The target is RuvA, a bacterial subunit of the Holliday junction branch migration complex: MIWEIEGKVKRKGPTWAILDVNGVGFKVIVPLTTSERLRVGKDFLLYTAMLIRDEKPELYGFSEERERDIFLSLIEIPGIGPRTVISLFSGITVEEFEHAVERGDSSLLSSVKGIGKKKAERIIFELKGKLEKPERGDELAVRALVSLGYKKKEAEEKIRKIRKEKPELGVEELVKEALKG

The starting binder is an antibody Fv: VH: DVQLQESGPSLVKPSQTLSLTCSVTGDSISAQSWSWIRKFPGNRLEYMGYVNFNGISRYNPSLKSRISITRDTSKNQYYLDLNSVTTEDTATYYCANNQLDYWGQGTLVTVSA VL: DIVLTQSPATLSVTPGNSVSLSCRASQSIRDRLHWYQQKSHESPRLLIKAASERESGIPSRFSGSGSGTDFTLSINSVETEDFGMYFCQQDLLSIKTFGGGTKLEIK

Structure prediction before any mutation:
Amino acid sequence: MIWEIEGKVKRKGPTWAILDVNGVGFKVIVPLTTSERLRVGKDFLLYTAMLIRDEKPELYGFSEERERDIFLSLIEIPGIGPRTVISLFSGITVEEFEHAVERGDSSLLSSVKGIGKKKAERIIFELKGKLEKPERGDELAVRALVSLGYKKKEAEEKIRKIRKEKPELGVEELVKEALKG
Amino acid sequence: DVQLQESGPSLVKPSQTLSLTCSVTGDSISAQSWSWIRKFPGNRLEYMGYVNFNGISRYNPSLKSRISITRDTSKNQYYLDLNSVTTEDTATYYCANNQLDYWGQGTLVTVSA
Amino acid sequence: DIVLTQSPATLSVTPGNSVSLSCRASQSIRDRLHWYQQKSHESPRLLIKAASERESGIPSRFSGSGSGTDFTLSINSVETEDFGMYFCQQDLLSIKTFGGGTKLEIK
Repeated sequence: MIWEIEGKVKRKGPTWAILDVNGVGFKVIVPLTTSERLRVGKDFLLYTAMLIRDEKPELYGFSEERERDIFLSLIEIPGIGPRTVISLFSGITVEEFEHAVERGDSSLLSSVKGIGKKKAERIIFELKGKLEKPERGDELAVRALVSLGYKKKEAEEKIRKIRKEKPELGVEELVKEALKG
Repeated sequence: DVQLQESGPSLVKPSQTLSLTCSVTGDSISAQSWSWIRKFPGNRLEYMGYVNFNGISRYNPSLKSRISITRDTSKNQYYLDLNSVTTEDTATYYCANNQLDYWGQGTLVTVSA
Repeated sequence: DIVLTQSPATLSVTPGNSVSLSCRASQSIRDRLHWYQQKSHESPRLLIKAASERESGIPSRFSGSGSGTDFTLSINSVETEDFGMYFCQQDLLSIKTFGGGTKLEIK
């Protein structure tokens, strides 16, 4: 399973990109909001999911790990296929999606082509309360460490370790604890 | 590279519709999403909305009852219509791609009687 | 709505000195913060993308930092061509917002 791809963007369209990884060109299906972050000639890391559709492997990619994880949850819902999720994240951001699910806002979801009222209500029913609460503390703590000069991956690892040991800490306490070690 | 150029009237009367055209060269308009932004006197910027590559538009909620953004792929142009303008709509209007890294030169539109 | 608050509103600096411009978001926007420069009679120019990624052709004296809610644009050794307006902009949500701007002017 191809889980991540980092490579140079050779070409792109609104919902696809070709990433060159040491001479191998991977065609990745992406939502518009992801394609808009890609620059031809620049390296980019995509978080991917590989699916077999009609006996063909297809590679779906996202600019953030949370997007890929939500994609995988959505395609498990009956009636929701990978093309529908690409359309969803082409019309709204993952943050807008999360807020709509938690508020029960089926109107925002059904404004996306290919998602009618029943599909929107199904998505909300299946996912409300099940989306990981934005880790406001963890995400902010990671960014606080990055702003202090840590690399993003280092900061994430530090916060992950502390959260496992001390699950109740808030942002300030997470940052203080990370700075001790 | 992509180039954008705004065109339209420089003066519009209150209660009328402000209509602007953005002409795009160097890329197909159907390959990206395209935005309108305005800058008020006093240097405040406001993102107005966009039209995506499928022709679907979304708007700043402050404007959604008055604003329409459309496109014509055969002319490689997209458009802004702002209804029922007041003097508070006096601004420099910019077209840009949705990533906001390519901008037109801007066109000043004055709304006055 | 995500509100971006820039400070100071005006910053006076002698060329050769370094400055920092602040942008604060009303809620976490992760790294979805971008910086623009606008000189008189010109269109906005993208300087920094995703909080810290300098655009091609932007001098190395410009740098960006921060994440979450607090962001900083730094200009080391300000040059005379750097004077003008500076805006922050978020795209966490599809309807974008801009900060109120900081005017960088000669002291």

The site combines a small, largely nonpolar patch (P14, T15, L32), a charged stretch (E36, R37, R39), exposed backbone around G91 and T93, and the acidic residues E64, E95 and E96. VH covers the patch and E36, while VL faces most of the acidic surface. Binder residues always carry a VH or VL label here, and unlabelled residues are RuvA's. Numbering is sequential along each chain. All structures and binding effects below are computed, and none is measured. Each step is compared with the parent sequence, meaning the best design up to that point.

The first step pairs VL R30→E with VL S94→G, and the modelled interface deteriorates sharply. In the parent, VL R30 in CDR-L1 forms salt bridges with E64 and E95, while VL S94 in CDR-L3 hydrogen bonds to E96 through both backbone and side chain. The variant cannot be placed reliably, but putting an acid among acids and removing a bonding hydroxyl are both plausible causes.

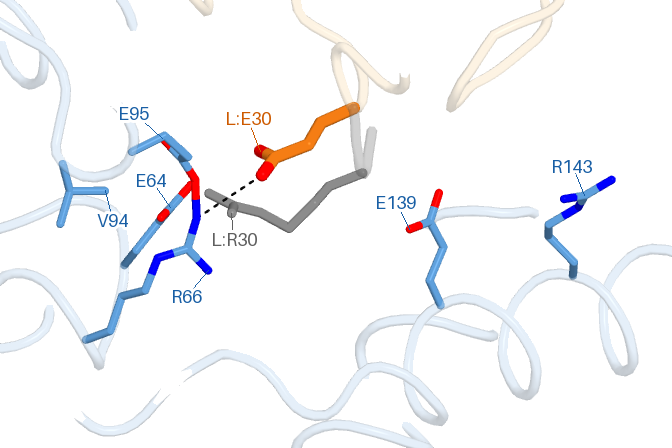
VL R30→E is shown with E64, R66 and E95, with the old side chain gray, the new one orange and target residues blue. Dashes in these pictures mark polar contacts in a single prediction; some don't hold up in repeat predictions, and the text doesn't count them.

VH N52→R with VL L92→V is expected to hurt badly. VH N52 in CDR-H2 only grazes L32, and VL L92 lies against E95 while its backbone bonds to T93. No dependable binding geometry emerges for the mutant, and the old contacts do not reveal which mutation is responsible.

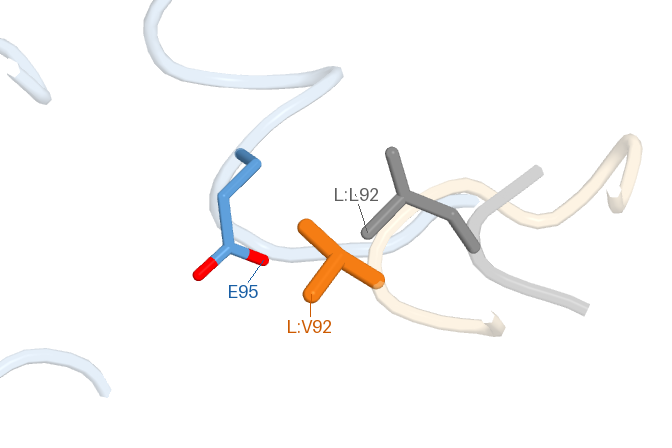
VL L92→V is shown beside target E95.

Combining VH N98→Y with VL R32→E makes the modelled interface far worse. VH N98 in CDR-H3 originally hydrogen bonds to E36, and VL R32 pairs with E64 while resting against the like-charged R37. The new placement is uncertain. Repulsion from E64 may outweigh any attraction to R37, or the tyrosine may be too bulky.

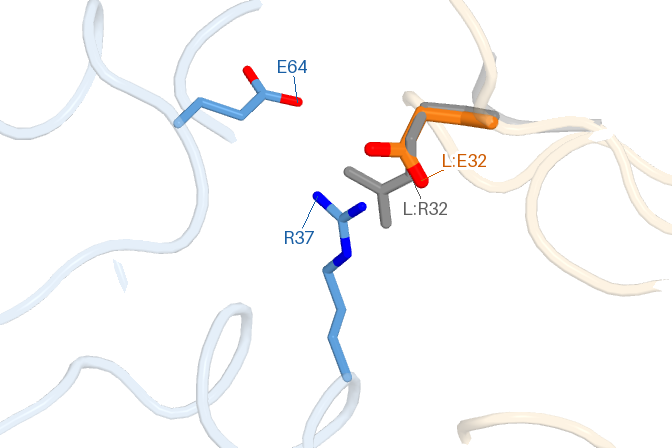
VL R32→E is shown with R37 and E64, with the variant laid onto the earlier design's pose.

Next come VH N52→R and VL R30→E, for a large predicted loss. The light touch of VH N52 on L32 seems little to give up, whereas reversing the charge of VL R30 should cost its salt bridges to E64 and E95. That remains an inference, since the variant has no trustworthy position on the target.

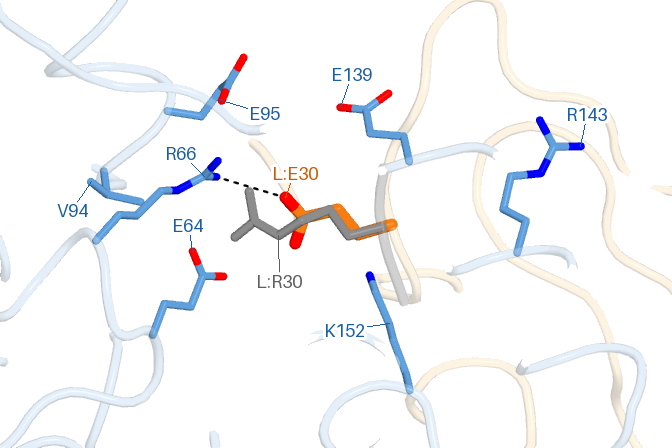
VL R30→E is drawn with target residues including E64, E95 and K152.

With VH N98→I and VL R30→E, the modelled interface again deteriorates severely. An isoleucine side chain cannot reproduce the hydrogen bond to E36, and the complex is too uncertain to read new contacts. Every pairing with VL R30→E has fared poorly, which casts suspicion on that mutation without isolating it.

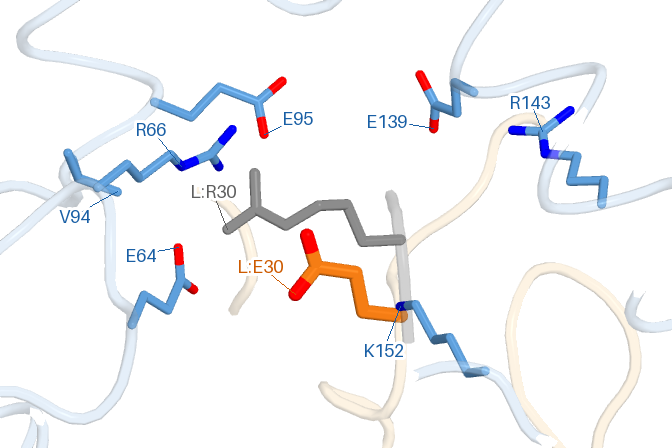
VL R30→E appears with E64, R66, E95 and other target residues.

VH A31→Q together with VH F53→Y is expected to help. In CDR-H1, alanine scarcely reaches P14, while the longer glutamine settles against it. The tyrosine keeps the phenylalanine's contacts with P14, T15 and L32. Fuller coverage of this patch may explain the gain, which comes despite the loss of the hydrogen bond from VH N98 to E36. Both mutations enter the parent sequence.

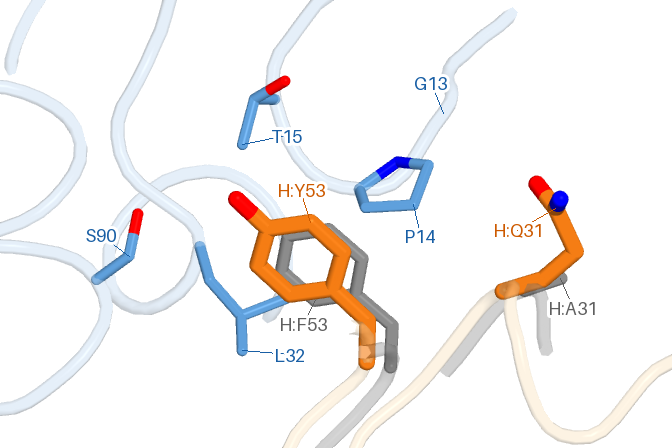
VH F53→Y and VH A31→Q are shown with P14, T15 and L32.

The modelled interface deteriorates greatly under VH N52→R plus VL R32→K. The new arginine leans on L32 and G91, where asparagine only brushes L32 and S90. The lysine keeps the E64 salt bridge and stays near the positive R37, but no longer rests against it. The binder also shifts, and VL E55 loses its salt bridge to R39, although VL K49 escapes its unfavorable closeness to that residue. This rearrangement may be the real cost.

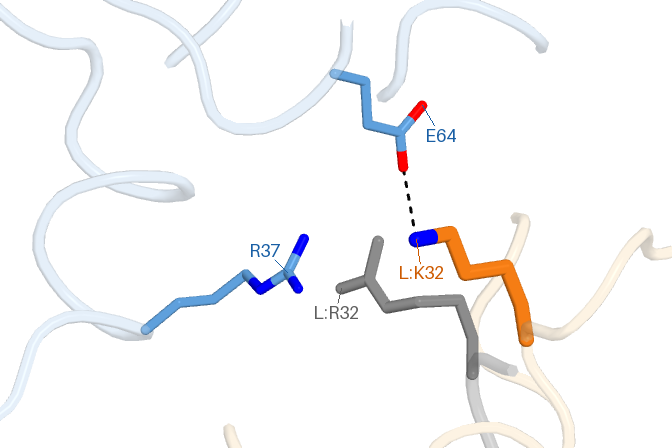
VL R32→K is shown with R37 and E64.

VH Q31→V and the reversion VH Y53→F are expected to hurt. Valine still meets P14, but phenylalanine now covers only P14 and T15, leaving L32. Elsewhere, VH N98 regains its bond to E36 and VL R32 loses its packing against R37. Thinner coverage of the patch is a possible reason, though phenylalanine does reach L32 in the starting design.

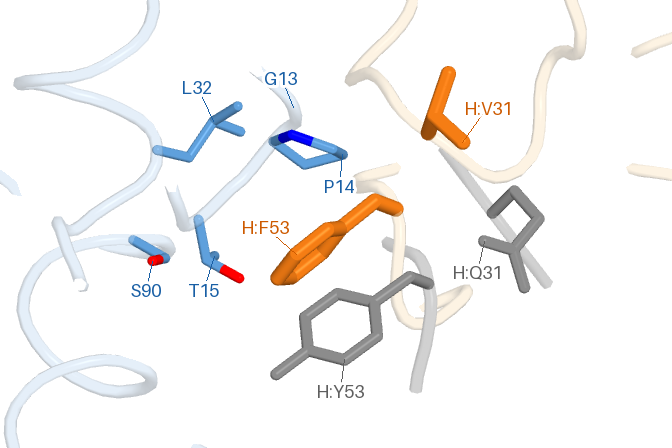
VH Y53→F and VH Q31→V are drawn with P14, T15 and L32.

When VH N52→R is paired with VH N54→D, the modelled interface improves. Arginine turns glancing contacts with L32 and S90 into close packing and hydrogen bonds to the S90 backbone, while VH R58 gains a bond to the G91 backbone. Such long donors suit exposed carbonyls. The aspartate has no lasting contact, replacing an asparagine that just reaches K113. Given its earlier showings, VH R52 apparently depends on the mutations around it. Both changes are carried forward.

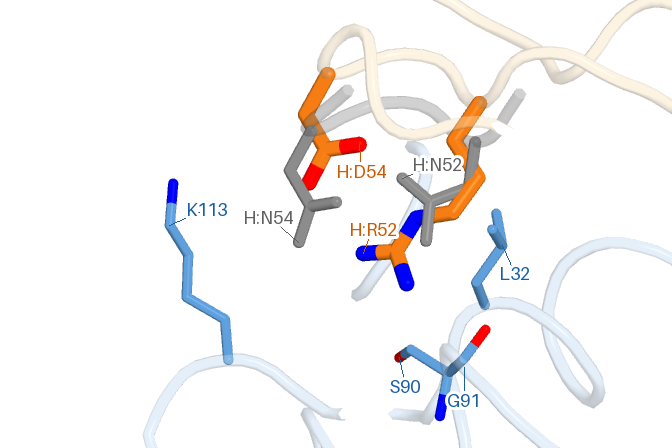
VH N52→R and VH N54→D are shown with L32, S90, G91 and K113.

The following step, VH S30→M with VL L92→V, brings a predicted improvement. Methionine only skims P14, as serine does, and valine preserves both the backbone bond to T93 and the contact with E95. The mutated positions therefore explain little. A new hydrogen bond from the VH S33 backbone to E36 suggests a small loop adjustment. The parent sequence takes both mutations.

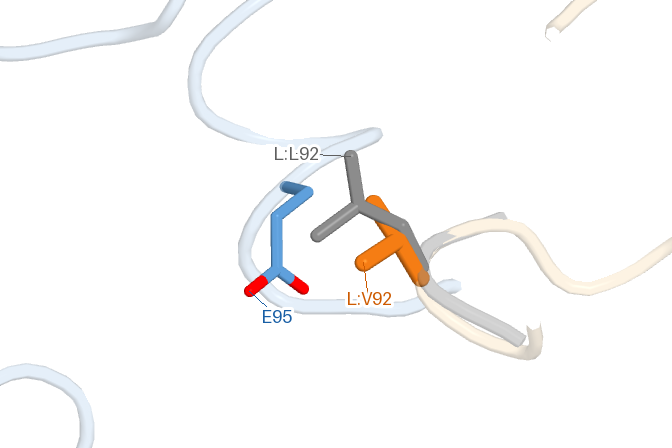
VL L92→V is shown beside E95, with the old binder laid onto the new pose.

Introducing VH R52→I and VL S28→E is expected to hurt. Isoleucine keeps the arginine's contact with L32, while the glutamate finds no stable partner in place of serine's faint contact with E135. The binder moves, and VH Y50 gains a bond to the G91 backbone. The contacts give no clear cause, although both mutations make the binder more negative against an acid-rich site.

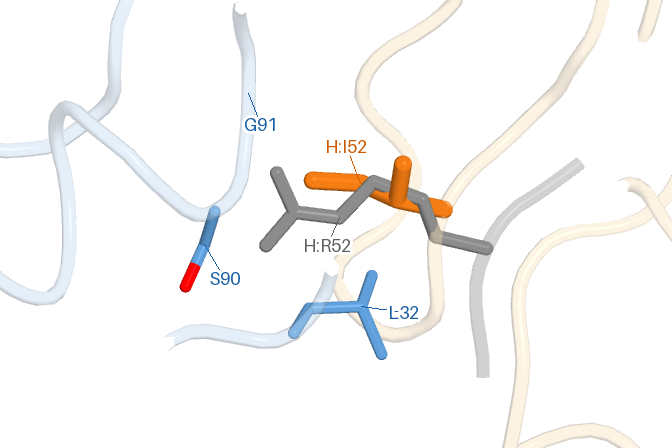
VH R52→I is shown with L32, S90 and G91.

VH Q32→L plus VL S94→D causes a steep deterioration in the modelled interface. Leucine sits more closely against E36 than glutamine does. The aspartate keeps the backbone bond to E96 but loses the one made by the serine hydroxyl, and the salt bridge from VH R58 to E96 disappears too. A carboxylate here probably disturbs the way both chains hold E96.

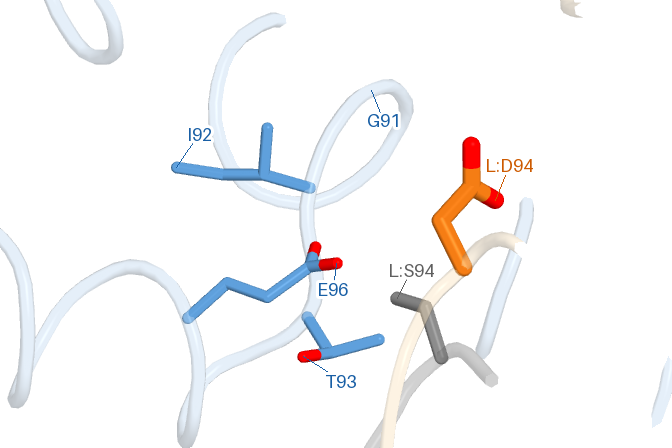
VL S94→D is drawn with G91, I92, T93 and E96.

With VL D31→M and VL R32→K, the modelled interface improves. Neither residue at VL 31 makes a persistent contact. As the binder shifts, lysine leaves R37, retains E64, and adds both a salt bridge and packing with E95, although it comes near the positive R66. VL R30 exchanges its E64 salt bridge for one with E98. Better charge pairing is a likely reason, perhaps aided by removing the aspartate, since the same lysine fared poorly in an earlier background. Both mutations are kept.

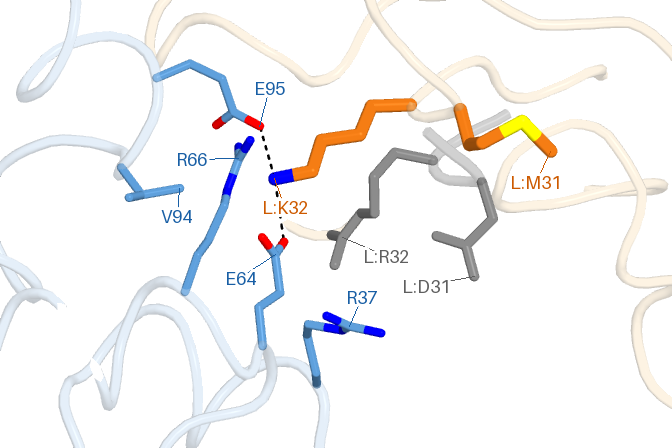
VL R32→K and VL D31→M are shown with R37, E64, R66 and E95.

VH Y53→E alongside VH Q99→V is expected to hurt a great deal. Glutamate still meets P14 and L32, and valine still meets E36, so the contact partners alone do not explain it. Chemically, a carboxylate is a poor substitute for an aromatic ring on a nonpolar patch, and valine offers E36 no polar side chain.

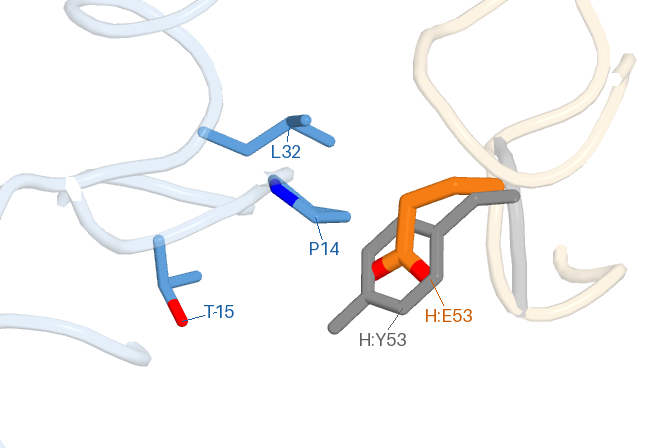
VH Y53→E is shown with P14, T15 and L32.

The reversions VH M30→S and VL K32→R make the modelled interface worse. Contact between VH 30 and P14 stays marginal. Arginine keeps E64 but gives up E95 and sits near R37 instead of R66. VH Q32 also loses its contact with E36, while VH Q99 gains a bond to that residue's backbone. The result fits a preference for lysine reaching E95, though the paired change prevents a clean assignment.

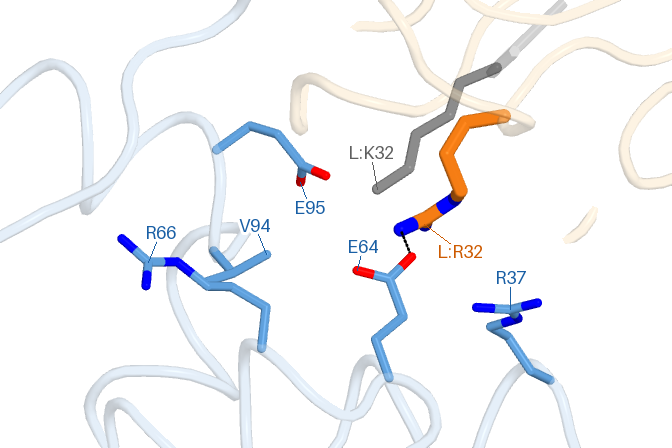
VL K32→R is drawn with R37, E64, R66 and E95.

For VL R30→P with VL K32→D, the predicted loss is large. Proline touches E95 but cannot replace the arginine's salt bridge to E98 or its contact with R66. Aspartate pairs with R37, yet forfeits the bridges to E64 and E95 and puts its negative charge near E64. The VH Q32 contact with E36 and the VH R58 bridge to E96 also go. Satisfying R37 appears to be poor compensation for abandoning the glutamates.

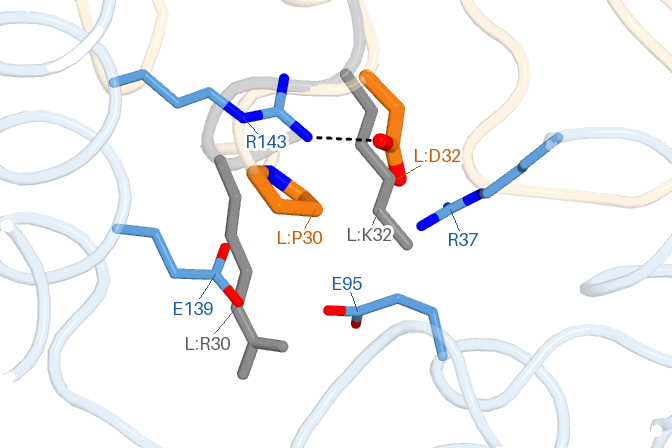
VL R30→P and VL K32→D are shown with R37 and E95, with the old binder laid onto the new pose.

VL R30→F combined with VL V92→L is expected to hurt. Phenylalanine removes the like-charge encounter with R66, but loses the E98 salt bridge and only grazes R66 and E95. Leucine keeps valine's contacts with T93 and E95, while VL K32 stops packing against E95. The lost salt bridge and looser fit around E95 may both contribute.

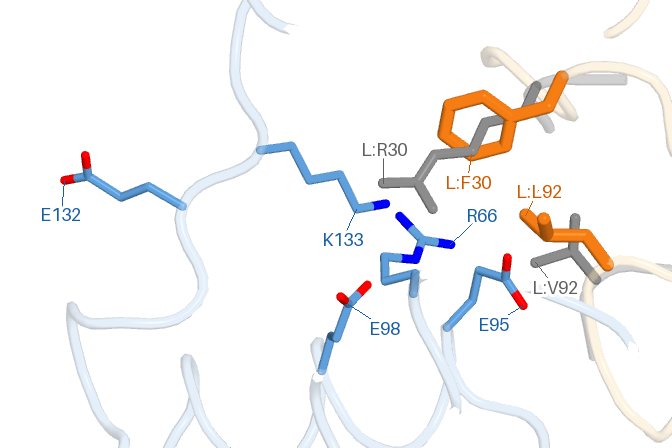
VL R30→F and VL V92→L are shown with R66, E95 and E98.

The best design overall carries VH S30→M, VH A31→Q, VH N52→R, VH F53→Y, VH N54→D, VL D31→M, VL R32→K and VL L92→V. Its interface is predicted with confidence, and is computed to be far better than the starting one.

Its sequence is: VH: DVQLQESGPSLVKPSQTLSLTCSVTGDSIMQQSWSWIRKFPGNRLEYMGYVRYDGISRYNPSLKSRISITRDTSKNQYYLDLNSVTTEDTATYYCANNQLDYWGQGTLVTVSA VL: DIVLTQSPATLSVTPGNSVSLSCRASQSIRMKLHWYQQKSHESPRLLIKAASERESGIPSRFSGSGSGTDFTLSINSVETEDFGMYFCQQDVLSIKTFGGGTKLEIK

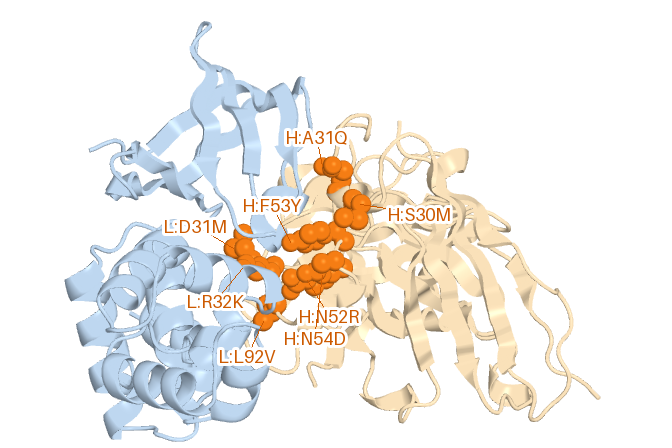
The final complex is shown with the target pale blue, the binder pale orange and side chains that differ from the start as orange spheres.

Against this target, the predictions favor positive charge in CDR-L1, with arginine at VL 30 for E98 and, in the final background, lysine at VL 32 for E64 and E95. They favor holding E96 from both chains, through the hydroxyl and backbone of VL S94, the nonpolar VL L93 and a salt bridge from VH R58. Valine at VL 92 fits against E95 while its backbone bonds to T93.

On the VH side, the preferred arrangement has an aromatic ring at VH 53 over P14 and L32, and arginines at VH 52 and VH 58 reaching the S90 and G91 backbone. The polar VH Q32, VH S33 and VH Q99 surround E36, and VH D101 pairs with R39.

The predictions argue most strongly against acidic side chains at VL 30, VL 32, VL 94 and VH 53. Because the mutations come in pairs, each of these preferences is an inference. VH R52, VL K32 and VL V92 each appear in both a large predicted loss and a gain, so avoid discarding a substitution on the evidence of one pairing.